# Side-chain changes in a minibinder against a bacterial FAS1 domain protein

How do you grip a surface where small alanines and greasy leucines sit among hydroxyls, carboxylates and exposed backbone? Covering the nonpolar parts releases water, but burying a polar group without a partner has a cost. That is the problem a mostly helical site on a bacterial FAS1 domain-containing protein poses for this 64-residue minibinder. Every structure and binding effect described here is computed, not measured.

Target: MKNLILTSALLLSGSAFAGGGSMVPSGNTIASIVANDPNFSTLLAAVQAAGLVDTLNSAGPFTVFAPTNAAFAKIPEADLNALLNDPAQLKALLLYHVVPGRVTAAQVTKLTSAKTVNGANINVSTSGGMVMINDATVTKADVRASNGVIHVIDTVLMP

Starting binder: SAHAKEFRFQKQLLKNQGEMVRATAEALRKSSSSRERRELARELRKLKEAYRLMTQNLINFARQ

A model of the two together, with the target as the first chain:
Amino acid sequence: MKNLILTSALLLSGSAFAGGGSMVPSGNTIASIVANDPNFSTLLAAVQAAGLVDTLNSAGPFTVFAPTNAAFAKIPEADLNALLNDPAQLKALLLYHVVPGRVTAAQVTKLTSAKTVNGANINVSTSGGMVMINDATVTKADVRASNGVIHVIDTVLMP
Amino acid sequence: SAHAKEFRFQKQLLKNQGEMVRATAEALRKSSSSRERRELARELRKLKEAYRLMTQNLINFARQ
Repeated sequence: MKNLILTSALLLSGSAFAGGGSMVPSGNTIASIVANDPNFSTLLAAVQAAGLVDTLNSAGPFTVFAPTNAAFAKIPEADLNALLNDPAQLKALLLYHVVPGRVTAAQVTKLTSAKTVNGANINVSTSGGMVMINDATVTKADVRASNGVIHVIDTVLMP
Repeated sequence: SAHAKEFRFQKQLLKNQGEMVRATAEALRKSSSSRERRELARELRKLKEAYRLMTQNLINFARQ
């Protein structure tokens, strides 16, 4: 006799568990944290446009490197326009910010790279005592979500 | 300004979303396959909900 709660690693078991378990207020999903912080309004708009809200609400767990509005402001307008004209590129860019699993700042500092949901790798390094993801600085680490963890970055990650 | 650039970007994303809603609604109206119609209706509901949320997000951003 299988315990659905203990074996709910698959979508089939997850459907029954998600119906029961997700009704308990235990914390915010990554999507909810992004939606409720005005510093992520541009990221939220992009995630909504790419159809990724449901993905970022799903069980995960995920690690998201979340660029602020200030990070988006660093992108040249021509590159923003390219993203506007290519929905698949926008989605691929956003998925480059997502790593499977719950990877804390302590664990991140032990890595030199990680494979993203996009399939491409990010590079991890340290500069001036700060954790770097490619050329982006992690400015706030270990923001806990119910379905993962968020690390705030000051630059949008470009593959 | 950075706020103005971000506003233009979000506004254009919203316009593109509106175009996808309209295109999907038109495809649904033209479809005769029951399976295709169910898939398009499901997609259309998701696109419309995203459009609604993106509209509110843009309004809130404009007030910052």

The binder's first helix supplies most of the starting contacts, and its second helix adds Met54 and Asn57. Each design makes one change to the template, meaning the best binder so far.

## Met54Leu

Predicted engagement of the target wanes sharply with Met54Leu. In the template, this second-helix methionine rests against target Gln48 and Ala49, whereas the variant cannot be placed reliably. Leucine is just as nonpolar, so its shorter, branched shape may be the trouble. Met54 stays.

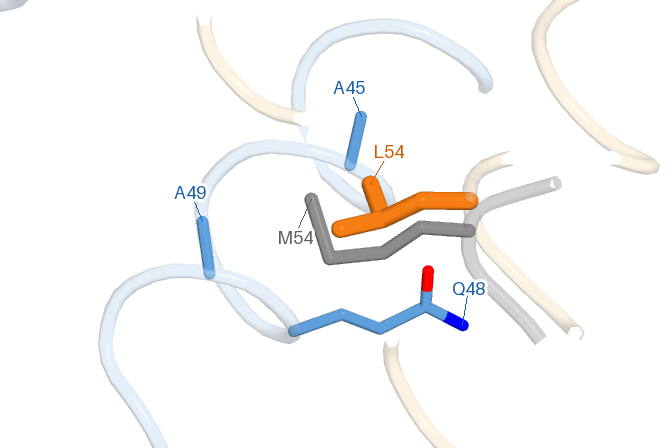
Met54Leu beside target Ala45, Gln48 and Ala49, with the old side chain gray, the new one orange and target residues blue. Only one of the repeated predictions is pictured each time, with dashes for its possible hydrogen bonds; the text counts only contacts that most of the models share.

## Gln12Ile

Once Gln12Ile is introduced, the binder is predicted to become much weaker. Gln12, on the first helix, lies against target Leu84. Isoleucine looks like a natural partner for leucine, yet no dependable bound arrangement emerges. Branching next to the backbone may suit this helical position poorly, and the change is dropped.

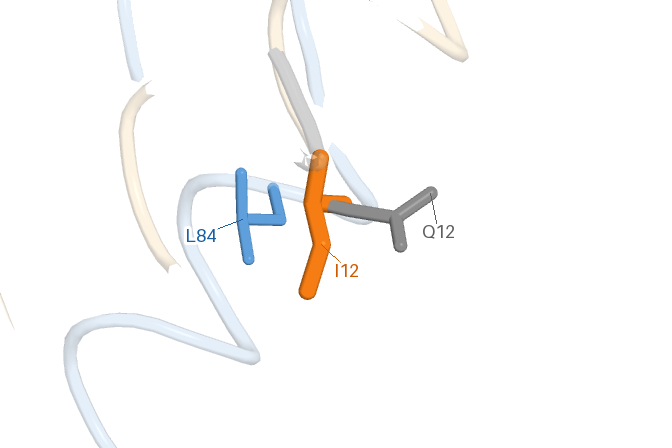
Gln12Ile overlaid on the template's pose, beside target Leu84.

## Asn57Met

Given Asn57Met, the model expects diminished binding. The binder's asparagine hydrogen-bonds to the backbone of target Ser41 and touches target Leu44. Methionine keeps the Leu44 contact and reaches target Ala45, but gives up the hydrogen bond. The added packing apparently fails to repay that loss, so Asn57 remains.

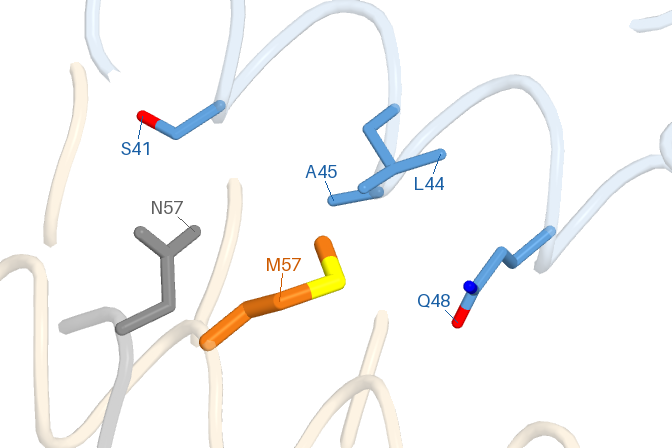
Asn57Met with target Ser41, Leu44, Ala45 and Gln48.

## Phe9Tyr

Modelled engagement by the Phe9Tyr variant falls steeply. The first-helix phenylalanine nestles among target Thr42, Leu80 and Leu84, while the variant has no trustworthy placement. Tyrosine adds only a hydroxyl, which probably finds too little room or no partner in this largely nonpolar patch. The template keeps Phe9.

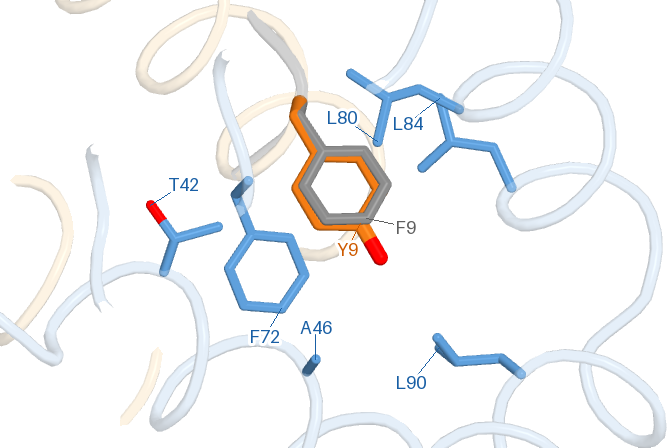
Phe9Tyr overlaid on the template's pose, among target Thr42, Phe72, Leu80 and Leu84.

## Leu53His

With Leu53His in place, the binder is predicted to be neither tighter nor weaker. Leu53, on the second helix, only grazes target Gln48. Histidine instead meets target Met23 and Val24, while the binder shifts and its Asn57 loses contact with target Leu44. Gains and losses may cancel, and the change is not kept.

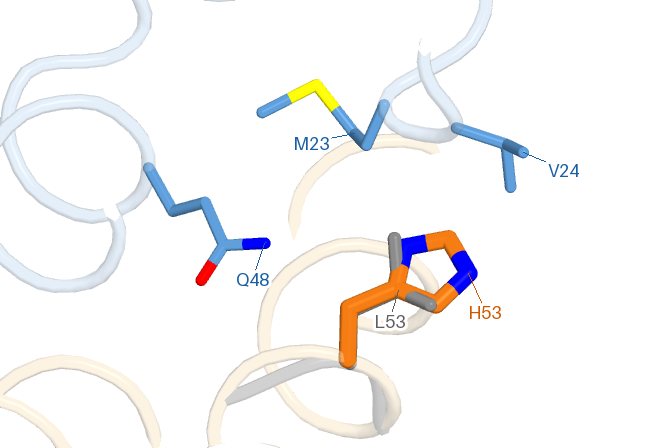
Leu53His near target Met23, Val24 and Gln48, with the old binder overlaid on the new pose.

## Phe61Val

For Phe61Val, the expectation is reduced binding. Phe61, late in the second helix, brushes target Ser41 and Asn69, and valine retains only the faint Ser41 contact. The binder moves, and its Asn57 loses the hydrogen bond to the backbone of target Ser41. The ring, which stays, may help seat this helix despite its light touch.

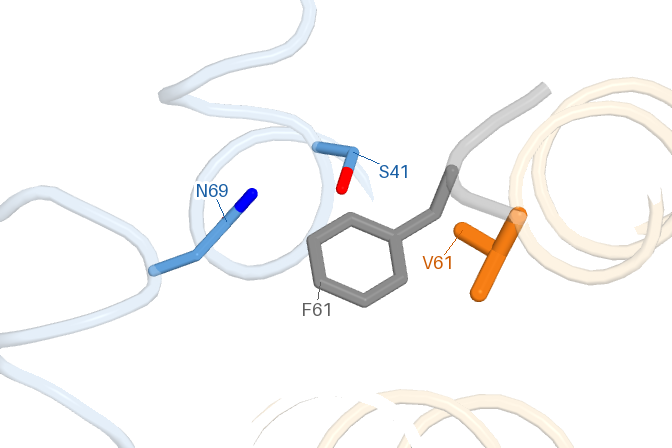
Phe61Val with target Ser41 and Asn69.

## Gln10Met

Predicted engagement intensifies with Gln10Met. On the first helix, glutamine hydrogen-bonds to target Ser41 and Thr42 and leans on Thr42 and Ala45. Methionine forgoes those bonds and fits against all of these residues, and binder Phe61 now settles onto target Ser41.

Hydrogen bonds at an interface must compete with water, so these may have been worth less than a snug nonpolar fit. This design becomes the template.

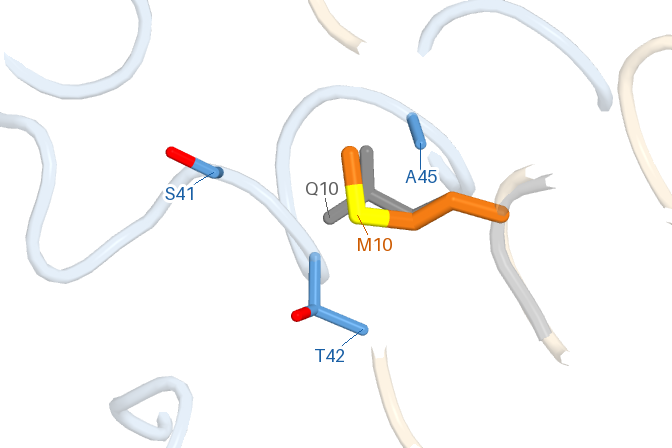
Gln10Met near target Ser41, Thr42 and Ala45, with the old binder overlaid on the new pose.

## Met20Lys

Adding Met20Lys makes for a tighter predicted binder. Met20, farther along the first helix, has no lasting contact with the target. Lysine donates a hydrogen bond to the backbone of target Ala49, and the pose shifts. Its long chain and terminal amine plausibly supply an anchor that methionine cannot. The change is carried forward alongside Met10.

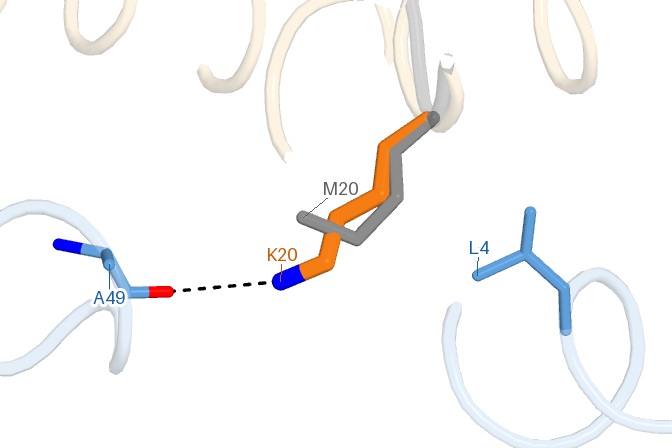
Met20Lys near target Leu4 and Ala49, with the old binder overlaid on the new pose.

## Glu36Thr

Given Glu36Thr, the model expects essentially unaltered binding. Neither side chain at this second-helix position holds a contact with the target, which probably explains why removing the charge matters so little. The template stands.

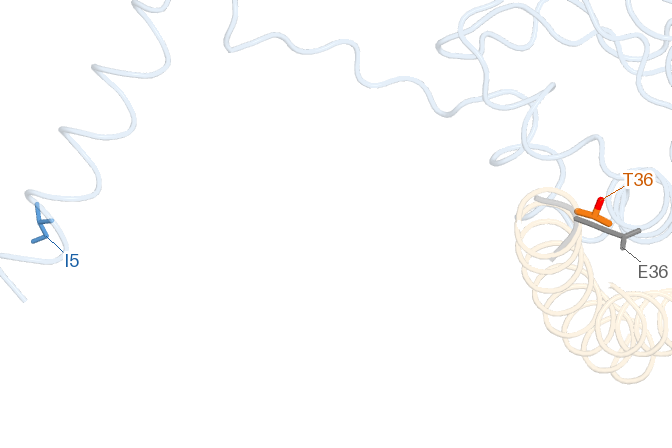
Glu36Thr with target Ile5.

## Asn16Pro

Computed engagement by the Asn16Pro variant wanes. Binder Asn16 hydrogen-bonds to the backbone of target Leu84, whereas proline makes no stable contact. Binder Lys20 also loses its bond to target Ala49, and binder Lys5 its packing against target Ala73.

New contacts appear, from binder Ala2 and Glu6 to target Ala73 and from binder Asn57 to target Ser41, but evidently do not compensate. Proline lacks a backbone NH and may distort the first helix. The change is discarded.

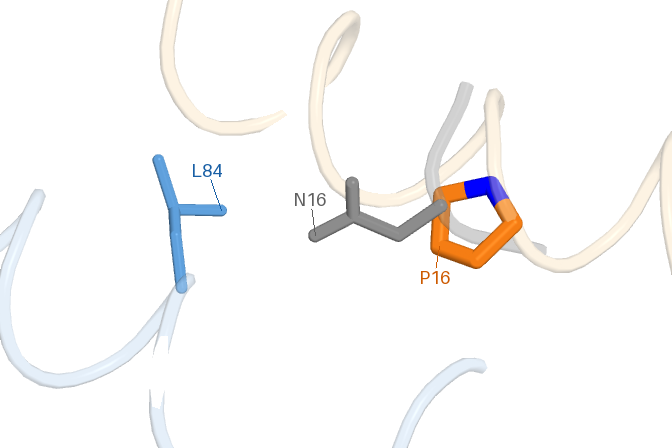
Asn16Pro with target Leu84.

## Arg42Lys

Once Arg42Lys is introduced, predicted binding is about as tight as before. The swap preserves a positive charge on the second helix, and neither residue steadily touches the target. Binder Asn57 gains packing against target Ser41 without evident benefit, so Arg42 stays.

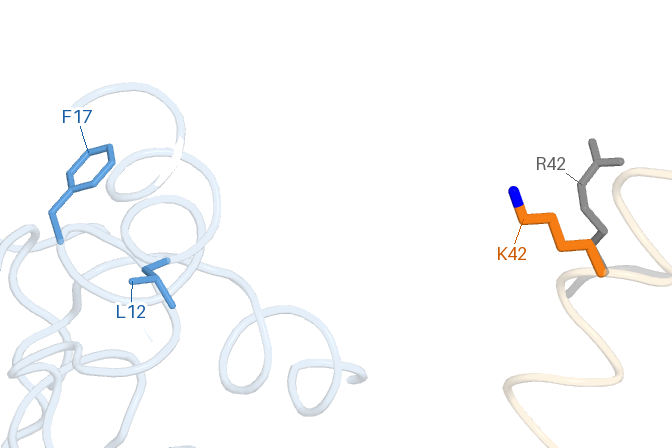
Arg42Lys with target Leu12 and Phe17.

## Glu6Leu

With Glu6Leu, the model expects improved binding. Glutamate, early in the first helix, contacts only target Asn69. Leucine keeps that contact and extends to target Phe72 and Ala73. An aromatic ring and a methyl group offer little to a carboxylate, so covering them with hydrocarbon is the likely gain. Leu6 joins Met10 and Lys20 in the template.

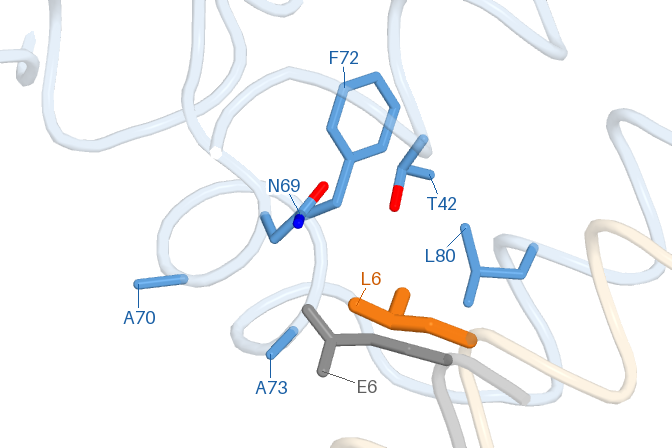
Glu6Leu among target Thr42, Asn69, Phe72 and Ala73.

## Leu13Asp

Predicted engagement drops drastically with Leu13Asp. The first-helix leucine sits among target Ala45, Ala49 and Leu84, and the variant yields no credible complex. Aspartate would presumably have to shed its water in a nonpolar patch with nothing to balance its charge. Leu13 is retained.

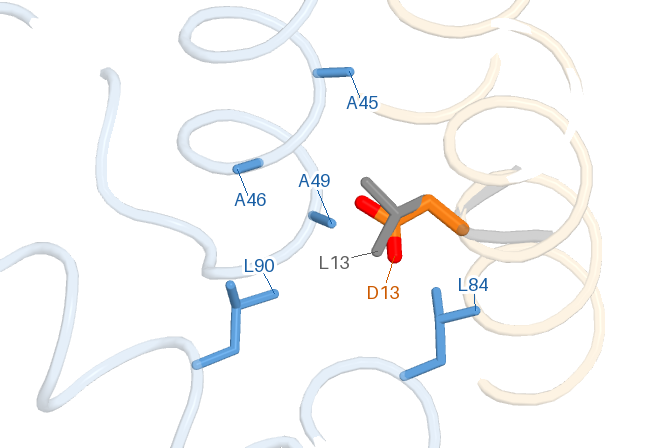
Leu13Asp overlaid on the template's pose, among target Ala45, Ala49 and Leu84.

## Asn16Gln

After Asn16Gln, the modelled binder is neither stronger nor weaker. The longer amide still hydrogen-bonds to the backbone of target Leu84, and binder Leu13 picks up target Ala46. There seems to be room for the extra methylene but no clear reward, so the template keeps asparagine.

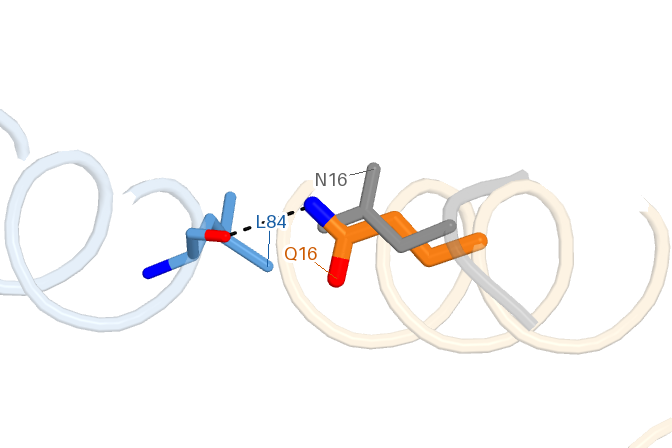
Asn16Gln with target Leu84.

## Glu49Leu

For Glu49Leu, expected binding is much the same. Neither residue at this second-helix position engages the target consistently. The same swap helps at binder position 6, which suggests that leucine pays only when it has a surface to cover. Glu49 remains.

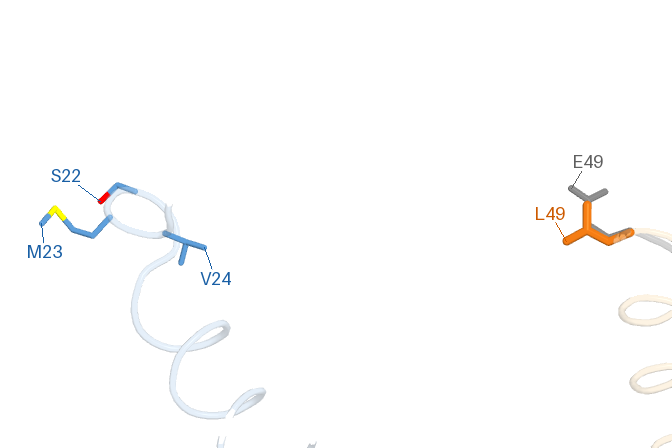
Glu49Leu with target Ser22, Met23 and Val24.

## Leu13Ile

Engagement by the Leu13Ile variant is predicted to weaken. Isoleucine still touches target Ala45, Ala49 and Leu84. However, binder Met10 loses target Thr42, and binder Asn16 and Lys20 lose their hydrogen bonds to the target backbone. Moving the branch point probably disturbs how the helix sits, a milder penalty than aspartate's. Leucine stays.

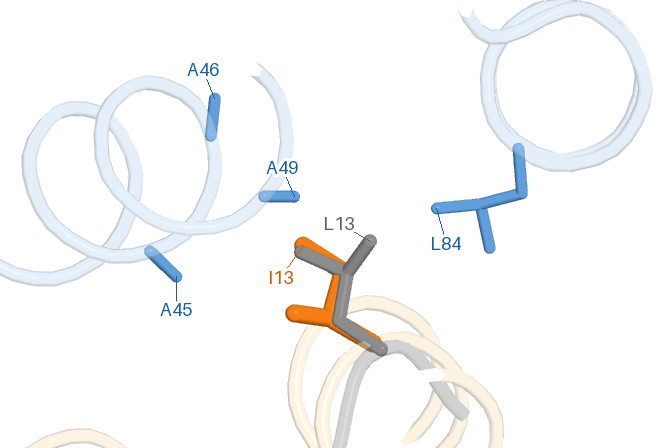
Leu13Ile near target Ala45, Ala49 and Leu84, with the old binder overlaid on the new pose.

## Asn16Ile

Once Asn16Ile is introduced, the binder becomes neither tighter nor weaker in the prediction. Isoleucine trades the backbone hydrogen bond with target Leu84 for packing against that residue. The bond thus appears replaceable, and proline's penalty more likely reflects helix strain or the absence of any substitute contact. The template is unchanged.

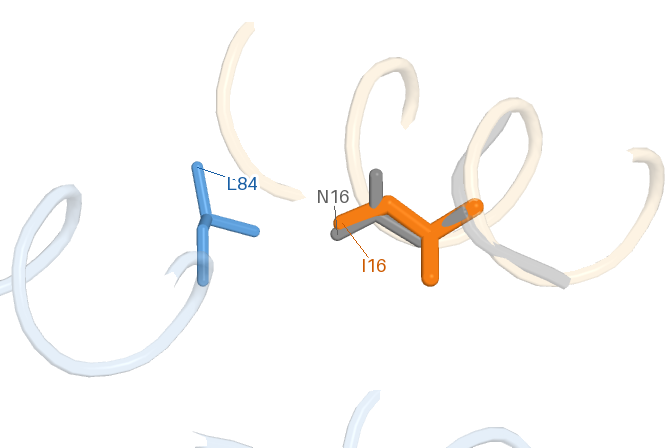
Asn16Ile with target Leu84.

## Arg45Ile

Given Arg45Ile, the model expects no real difference in binding. This second-helix position has no persistent target contact before or after, so the new hydrophobic group seems to have nothing to work with. It is not carried forward.

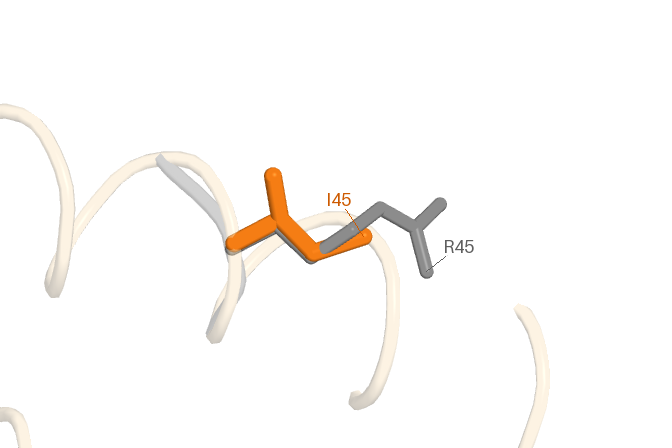
Arg45Ile, with no target residue near enough to draw.

## Glu6Leu + Gln10Met + Met20Lys

The best design overall is Glu6Leu + Gln10Met + Met20Lys. It is predicted to bind far better than the starting binder, and its interface is modelled with confidence.

Final binder: SAHAKLFRFMKQLLKNQGEKVRATAEALRKSSSSRERRELARELRKLKEAYRLMTQNLINFARQ

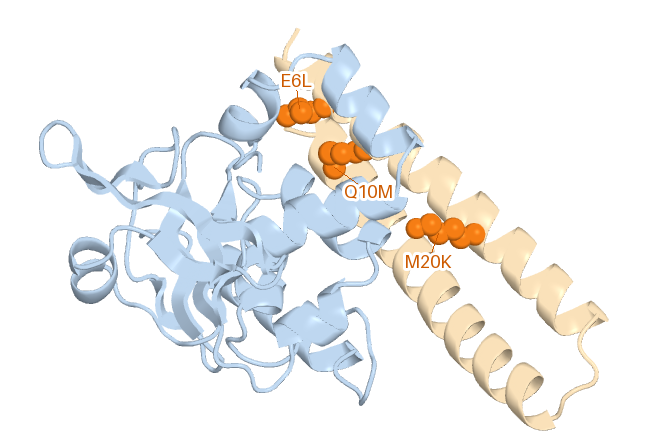
The final complex, with the target pale blue, the binder pale orange and the Glu6Leu + Gln10Met + Met20Lys side chains as orange spheres.

## What this target wants from a binder

The predictions favor a nonpolar stripe along the binder's first helix. Leu6 covers target Phe72 and Ala73, Phe9 meets target Leu80 and Leu84, Met10 lies over target Ser41, Thr42 and Ala45, and Leu13 fits against target Ala45, Ala49 and Leu84.

Around that stripe, they favor polar side chains that reach the target's backbone: binder Lys5 to target Ala73 and Ile75, Lys20 to target Ala49, and Asn57 to target Ser41. Binder position 16 accepts either amide or isoleucine. On the second helix, flexible Met54 and bulky Phe61 are preferred over the replacements tried. The final model also has salt bridges from binder Arg8 and Lys46 to target Glu77 and Asp54, respectively, and hydrogen bonds from binder Gln64 to target Pro38 and Ser41. Like those of Lys5, these contacts are never tested directly.

The predictions argue against a negative charge at binder position 13, an added hydroxyl at 9, proline at 16 and methionine at 57. Shape appears to matter alongside hydrophobicity, since isoleucine at 12 or 13, leucine at 54 and valine at 61 all weaken computed binding. The changes at binder positions 36, 42, 45 and 49, which lack a steady partner on the target, bring no predicted gain.